# Nanobody design against a bacterial PIN domain protein

A lysine on a loop of the target, a bacterial PIN domain-containing protein, is touched by every CDR of the starting nanobody. The rest of the site is mostly helical, mixing hydrophobic and charged side chains. All structures and binding effects described here are computed, and none is measured.

Target sequence: MATYLDTNYLVRFLTKDIKVQAETAKKIIENDKIYIANIVLAEVVYILETHYKANKKELCNVLISLIKQPNVSTSSFVPLSLNIYKNERVSFYDSLLLAEVLNSKSQLKSFDKKLLKTHSKYK

Starting nanobody: QVQLVETGGGLVQPGGSLKLSCAASGSNDIIFTMGWYRQAPGKQRELVATMTVLGFTKSEDSVKGRFTISRDNAKNTVYLQMNSLKPEDTAVYYCNAEPLKNLSISYWGQGTQVTVSS

The two are predicted to dock like this:
């Protein structure tokens, strides 16, 4: 059985802006079987980049390291989505879409030529 | 297995400056938080400043405006620029490193002496 974290739990852990809450989140992330839902991950990326001004590549590296821990689970395509987001000029929402399409070996239809070009690069 | 090596301590006159450096080696994980603590004779070890790999900082009120923490993530190295030093800043300064996921494990350096005296 997995423990789901909401967006604020991850934000407290990653920023340490509220000491007591950051320590609580750290203990849960260390000791529980954790699941991070796609929508939570997307909100974390948005908040850390826009509100906290985190560097995109450093944020991706931290998140990749976190989800590689044996007690942390995500959708199977999330590691690919973070890698695409780190290396490509697409939104994180687009990187999640691309990773899911690639993982399911499905077609992608879009009016966005940059999105289609990125899809072809990883296909 | 993380080893921390501090440099930059020494003797300085009041109003002077020093820059401390601490390099971490041997880590298999992202070192999420690095920072500086200090311990004066007869006192408990206290936080001076910390910085996460994402750039978020904390510092004690008594050093704000005088001490600046910075970090080179590629070198796993944290710095403390200490300006306008006062005799009250005299202490052993310890480097601290915290991995991304390990609640119970903090790594400490051996400490470097900073003495502010005429």
């Amino acid at each position: 059985m997995a423990t789901y974290l909401d967006t604020n739990y991850l934000v407290r852990f990653l920023t340490k802006d509220i000491k007591v809450q950051a320590e609580t989140a750290k203990k849960i992330i260390e000791n529980d079987k954790i699941y991070i839902a796609n929508i939570v991950l997307a909100e974390v990326v948005y908040i850390l980049e826009t509100h906290y001004k985190a560097n995109k590549k450093e944020l991706c590296n931290v998140l990749i390291s976190l989800i590689k821990q044996p007690n942390v689970s995500t959708s199977s395509f999330v590691p690919l989505s973070l890698n695409i987001y780190k290396n490509e000029r697409v939104s994180f929402y687009d990187s999640l879409l691309l990773a899911e399409v690639l993982n399911s070996k499905s077609q992608l239809k879009s009016f966005d030529k940059k999105l289609l070009k990125t899809h072809s690069k990883y296909k | 297995q993380v080893q921390l090596v501090e440099t930059g301590g020494g003797l300085v006159q009041p109003g002077g400056s020093l820059k401390l450096s601490c390099a971490a080696s041997g880590s298999n994980d992202i070192i999420f938080t690095m920072g500086w603590y200090r311990q004066a004779p007869g006192k408990q070890r206290e936080l001076v400043a910390t910085m996460t790999v994402l750039g978020f900082t904390k510092s004690e009120d008594s050093v704000k405006g005088r001490f600046t923490i910075s970090r080179d993530n590629a070198k796993n190295t944290v710095y403390l620029q200490m300006n306008s030093l006062k005799p009250e800043d005299t202490a052993v300064y310890y480097c601290n490193a915290e991995p991304l996921k390990n609640l119970s494990i903090s790594y400490w350096g051996q400490g470097t002496q900073v003495t502010v005296s005429s």

Numbering runs sequentially along each chain, without an antibody scheme. Target residues are always labelled as such, and all others belong to the binder. Each step modifies the running best, initially the starting nanobody, and is compared with it.

1. Substituting D to S at position 29, I to N at 30 and F to T at 56 is computed to be unfavorable. In CDR1, N30 takes over the hydrogen bond to target S65 from D29 but loses the isoleucine's packing against target N61 and V62. In CDR2, T56 keeps target T15 without reaching target L14 or Y52. Lost hydrophobic contact may be the cost, and the starting design stays.

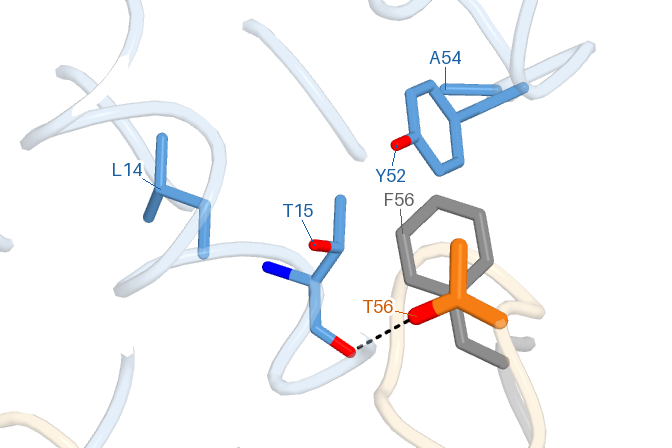
F to T at 56 is shown near target L14, T15 and Y52, with the old side chain gray, the new one orange and target residues blue. The close-ups each come from a single predicted structure, whose polar contacts are dashed; the text counts only contacts that most of the models share.

2. F to L at position 32, F to V at 56 and P to L at 99 are together computed to be favorable. L32 adds target F13 to the ring's contacts with target L14 and K16, perhaps because a flexible side chain fits better. V56 retains target T15 and Y52, while position 99 in CDR3 still has no stable partner. T52 and V53 gain packing, and D29 and T33 lose hydrogen bonds. This becomes the running best.

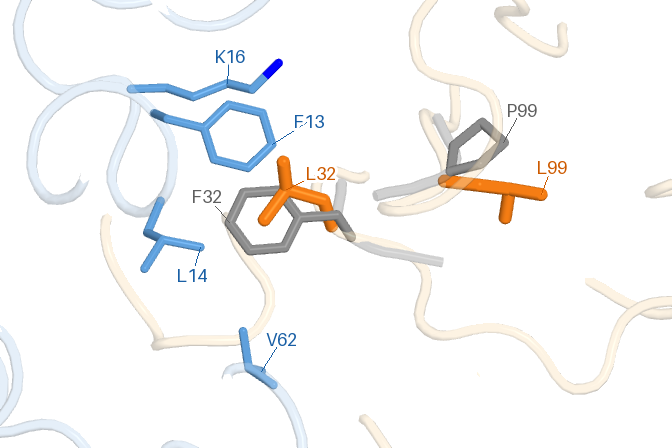
F to L at 32 and P to L at 99 appear with target F13, L14, K16 and V62.

3. With K to M at position 58, L to Y at 103 and S to I at 104, the computed effect is neutral. I104 gives up the serine's hydrogen bonds to target E30 and takes over the leucine's packing on target F13, K26 and E30. The backbone of Y103 bonds to target Q69, and M58 only grazes target K16. CDR3 seems to exchange one hydrophobic anchor for another, and the variant is not kept.

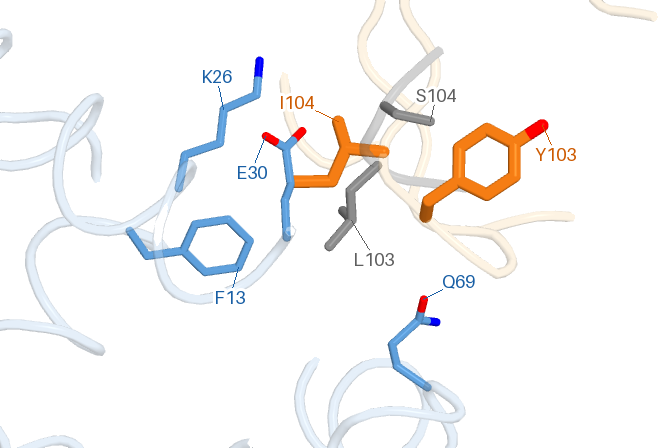
L to Y at 103 and S to I at 104 are shown with target F13, K26, E30 and Q69, the old binder overlaid on the new pose.

4. Changing T to L at position 33 and K to N at 58 is computed to be favorable. Like the threonine, L33 lies against target K16, and it may cover more of that lysine's hydrocarbon stem. N58 still brushes target K16 but removes a positive charge from beside target K16 and K19, plausibly easing repulsion. Either could account for the gain, and both enter the running best.

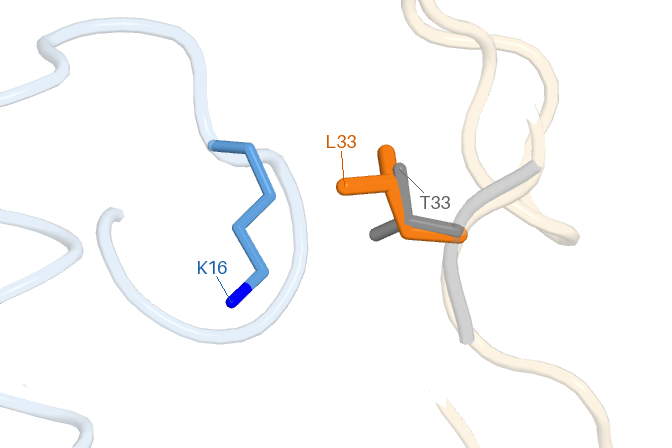
T to L at 33 is drawn beside target K16.

5. L to I at position 33 with L to A at 54 is computed to be strongly unfavorable. No reliable binding pose emerges, so only the old contacts can be read. L54 lay against target A54, E58 and L59, a surface alanine is probably too short to cover, though the changed branching beside target K16 could also matter. The pair is dropped.

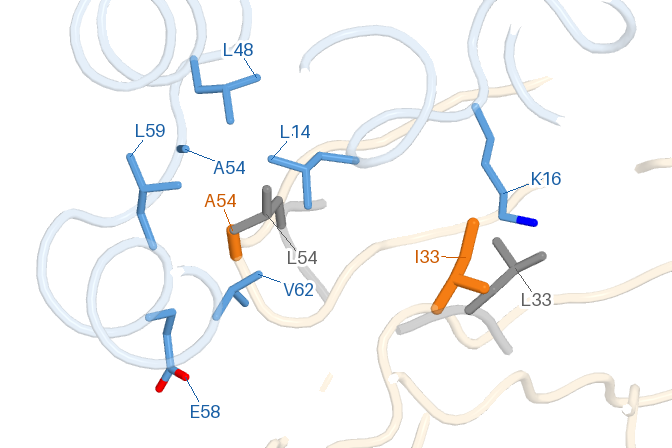
L to A at 54 and L to I at 33 appear with target K16, A54, E58 and L59.

6. For L to I at position 32 and L to P at 103, the computed result is essentially unchanged. I32 touches the same target F13, L14 and K16. P103 loses target I29 but keeps target F13, K26 and E30, and its backbone still bonds to target K26. Both sites appear to accept another compact nonpolar residue, but the running best keeps its leucines.

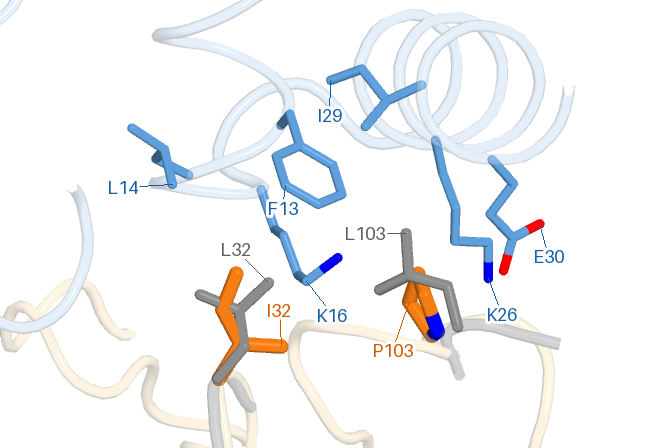
L to P at 103 and L to I at 32 are shown among target F13, L14, K16, K26 and E30.

7. The pair N to K at position 58 and K to E at 101 is computed to be unfavorable by a wide margin. K58 returns a positive charge to the edge of target K16, D17 and K19, while position 101 only skims target Q69 with either charge. Elsewhere I30 loses target V62 and S65, and T52 loses target K16. Electrostatics may disturb the fit, but neither substitution is isolated, and neither is kept.

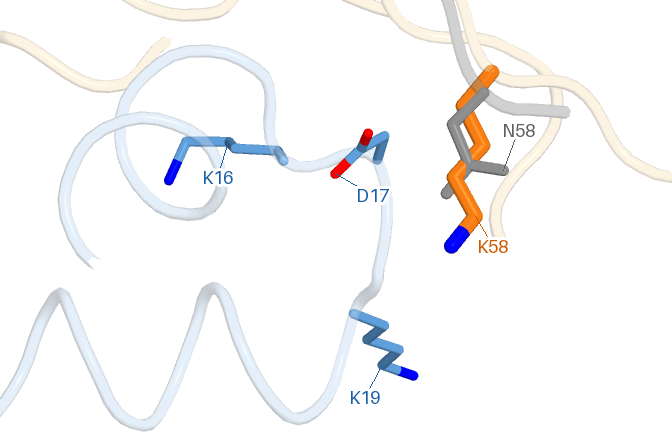
N to K at 58 is drawn with target K16, D17 and K19.

8. Combining I to F at position 30, L to F at 32 and L to E at 54 is computed to be very unfavorable. The model cannot place the binder with confidence. A ring may crowd target V62 and S65, and E54 would bring an acid toward target E58 and L59. F32 was compatible with a pose in the starting design, so it seems the weaker suspect. The running best stands.

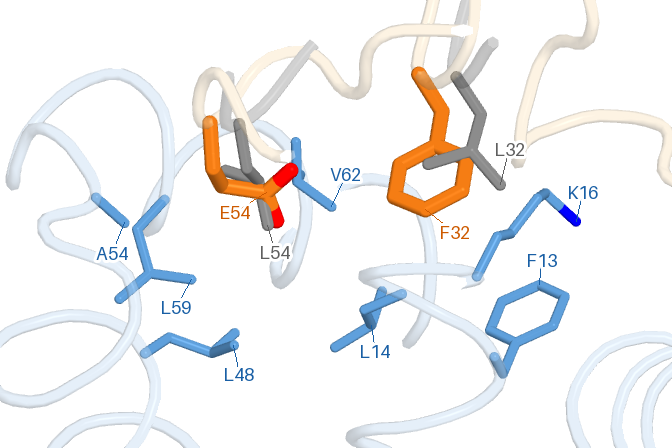
L to E at 54 and L to F at 32 appear with target F13, L14, A54 and L59.

9. L to F at position 100 and L to Y at 103 carry a large computed penalty. F100 keeps the leucine's packing on target F13, V62, S65 and L66 and adds target L14, but loses the backbone bond to target Q69. Y103 has no lasting contact, and unlike in step 3 there is no I104 to replace it on the target helix. That vacancy may be costly, and both leucines stay.

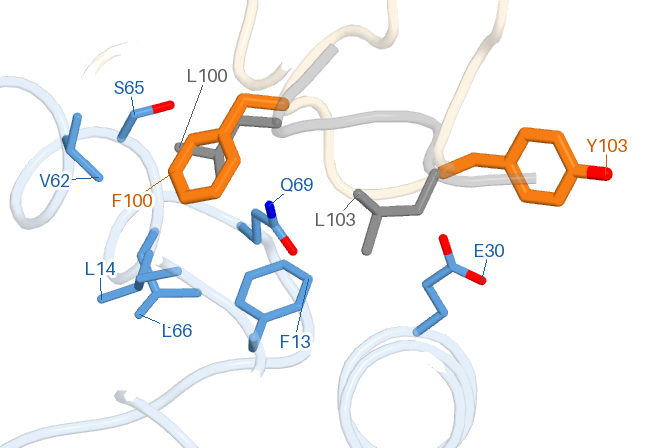
L to F at 100 and L to Y at 103 are shown with target F13, E30, V62, L66 and Q69.

10. Substituting T to S at position 52 and L to D at 54 is computed to be strongly unfavorable. The pose becomes uncertain. Serine lacks a methyl group that may help T52 rest on target T15 and K16, while aspartate would replace nonpolar packing with a negative charge near target E58. Both substitutions are discarded.

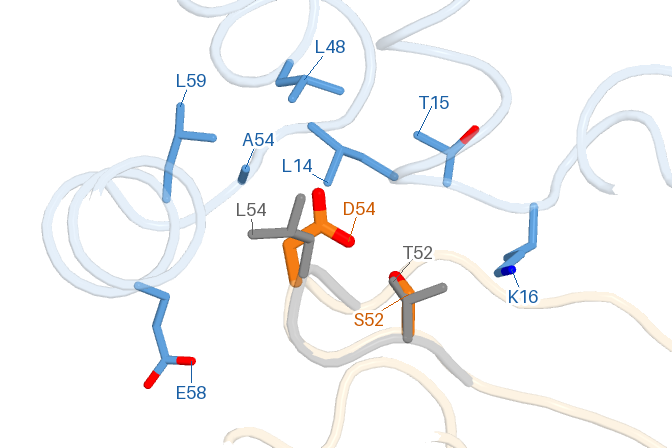
L to D at 54 and T to S at 52 are overlaid on the earlier pose, near target T15, K16, E58 and L59.

11. Together, I to L at position 30, V to L at 53 and N to T at 58 are computed to be markedly unfavorable. L30 loses target N61 but holds target V62 and S65. L53 still meets target V62, and T58 remains marginal at target K16. Such small contact changes do not explain so large a drop. Nothing is carried forward.

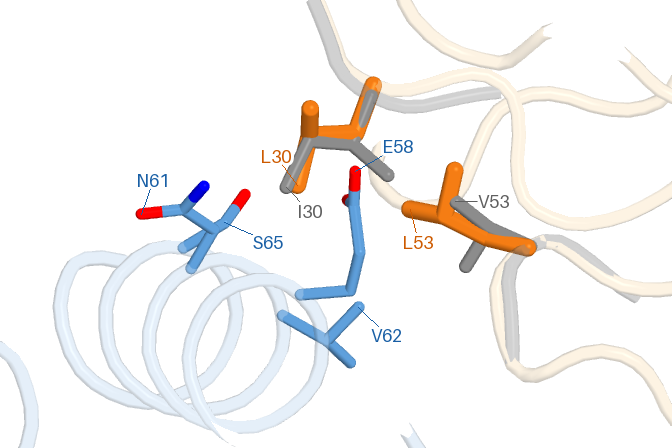
I to L at 30 and V to L at 53 appear with target N61, V62 and S65.

12. L to Q at position 33 plus L to V at 100 is computed to be unfavorable. Q33 still lies on target K16, but the shorter V100 keeps only target S65 and L66, losing target F13, V62 and the backbone bond to target Q69. A new salt bridge from framework R71 to target E58 apparently cannot offset the poorer filling. The running best is unchanged.

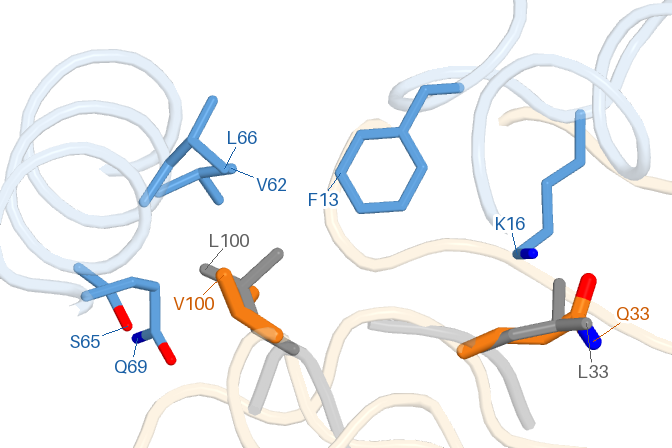
L to V at 100 and L to Q at 33 are drawn with target F13, K16, V62 and L66.

13. The computed effect of I to T at position 30 and L to M at 103 is unfavorable. T30 trades packing along target N61, V62 and S65 for a hydrogen bond to target S65, much as N30 did. M103 preserves most of the leucine's contacts, losing target I29 and adding a backbone bond to target E30. Position 30 is the likelier cause, and the variant is set aside.

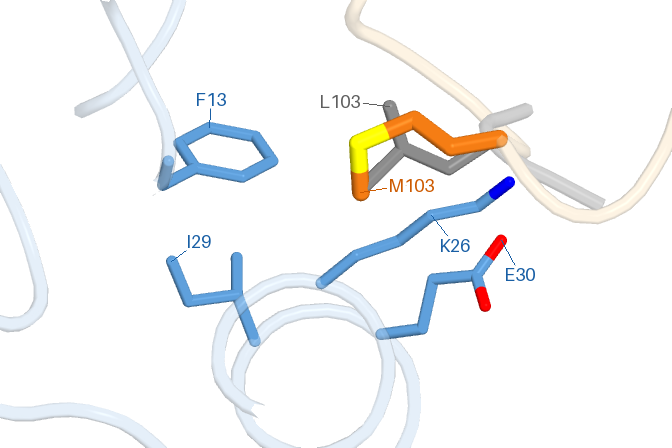
L to M at 103 is shown with target F13, K26, I29 and E30.

14. L to M at position 32, L to F at 33 and K to R at 101 are computed to be highly unfavorable. M32 keeps target L14 but leaves target F13 and K16 for target V62. F33 stays on target K16, and R101 hardly reaches target Q69. I30 and T52 also lose contacts, suggesting that the new shapes displace their neighbors. None is retained.

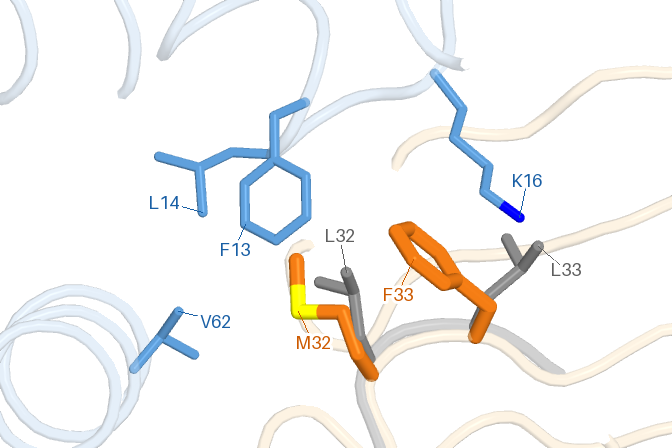
L to M at 32 and L to F at 33 appear with target F13, L14, K16 and V62.

15. Changing I to T at position 30, L to I at 54 and E to T at 98 is computed to be unfavorable. T30 again swaps packing for a hydrogen bond, and T98 forfeits the salt bridges to target K16 and K26. I54 keeps target A54 and L59 and exchanges target E58 for target L14 and L48, so the other substitutions look more responsible. The running best stays.

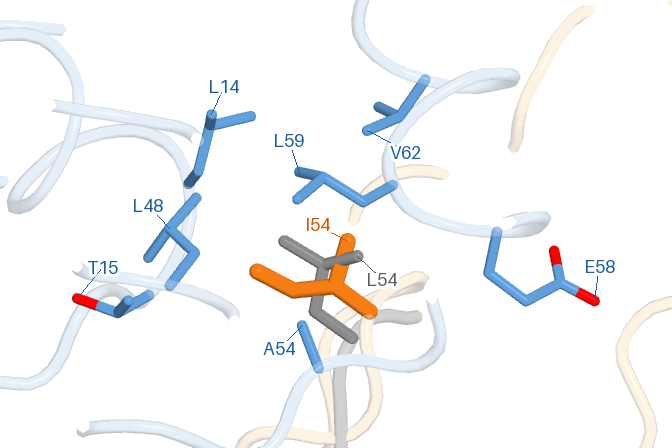
L to I at 54 is drawn with target L14, L48, A54 and L59.

16. I to L at position 30 with N to K at 58 is computed to be unfavorable. L30 again misses target N61, K58 again sits near target K16, D17 and K19, and L32 loses target K16. Altered shape and charge repulsion are both plausible causes, and the pair is not adopted.

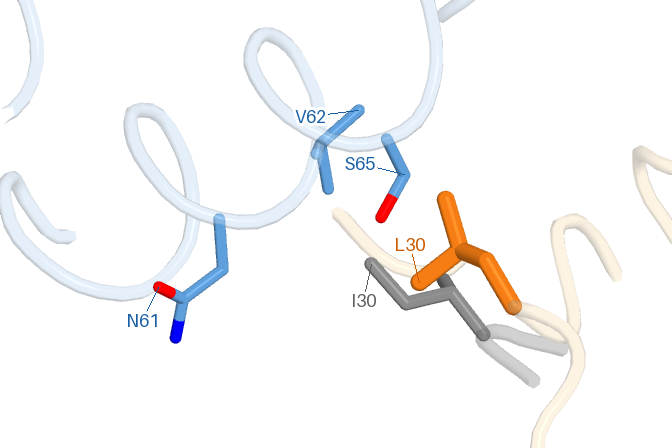
I to L at 30 is shown beside target N61, V62 and S65.

17. T to S at position 57 and S to D at 106 are computed to be favorable. Position 57 has no stable contact before or after. D106 comes just within reach of target K26, where opposite charges may help. N58 gains a hydrogen bond to the backbone of target K16, and S104 gains one to target E30. Both substitutions join the running best.

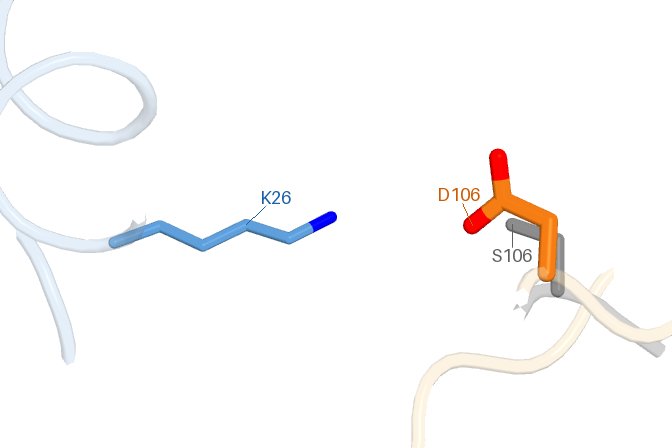
S to D at 106 is drawn with target K26.

The design from step 17 is the overall best, carrying the substitutions of steps 2, 4 and 17. It is predicted to be far better than the start, with a confidently modelled interface.

Final nanobody: QVQLVETGGGLVQPGGSLKLSCAASGSNDIILLMGWYRQAPGKQRELVATMTVLGVSNSEDSVKGRFTISRDNAKNTVYLQMNSLKPEDTAVYYCNAELLKNLSIDYWGQGTQVTVSS

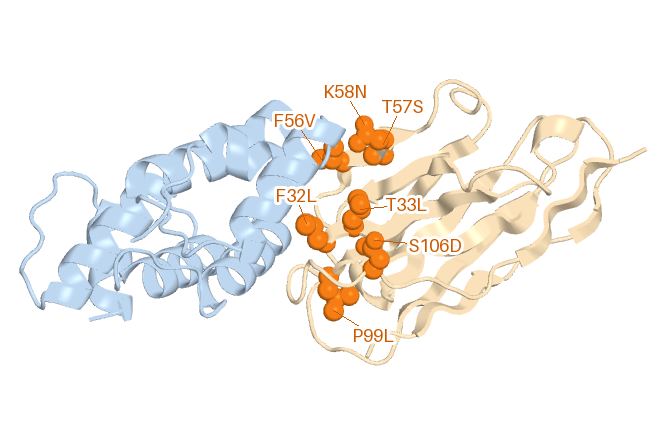
The whole final complex shows the target in pale blue, the binder in pale orange and side chains that differ from the start as orange spheres.

Because substitutions always came in groups, preferences at single positions are inferences. The predictions favor medium-sized aliphatic side chains across the interface: I30 along target N61, V62 and S65; L or I at 32 on target F13, L14 and K16; L33 on target K16; L54 on target A54 and L59; and L100 against target F13, V62 and L66. T52, V53 and V56 complete the CDR2 packing. Target F13, K26 and E30 call for a nonpolar partner, supplied by L103, or comparably by P103 or I104.

Around the target's lysines, the predictions favor acids or neutral residues: E98 bridging target K16 and K26, D106 near target K26, and N58 at the backbone of target K16. Hydrogen bonds from S104 to target E30 and framework N73 to target E58 round out the interface. The predictions argue against polar replacements at 30, alanine or acids at 54, a shorter or aromatic residue at 100, and lysine at 58.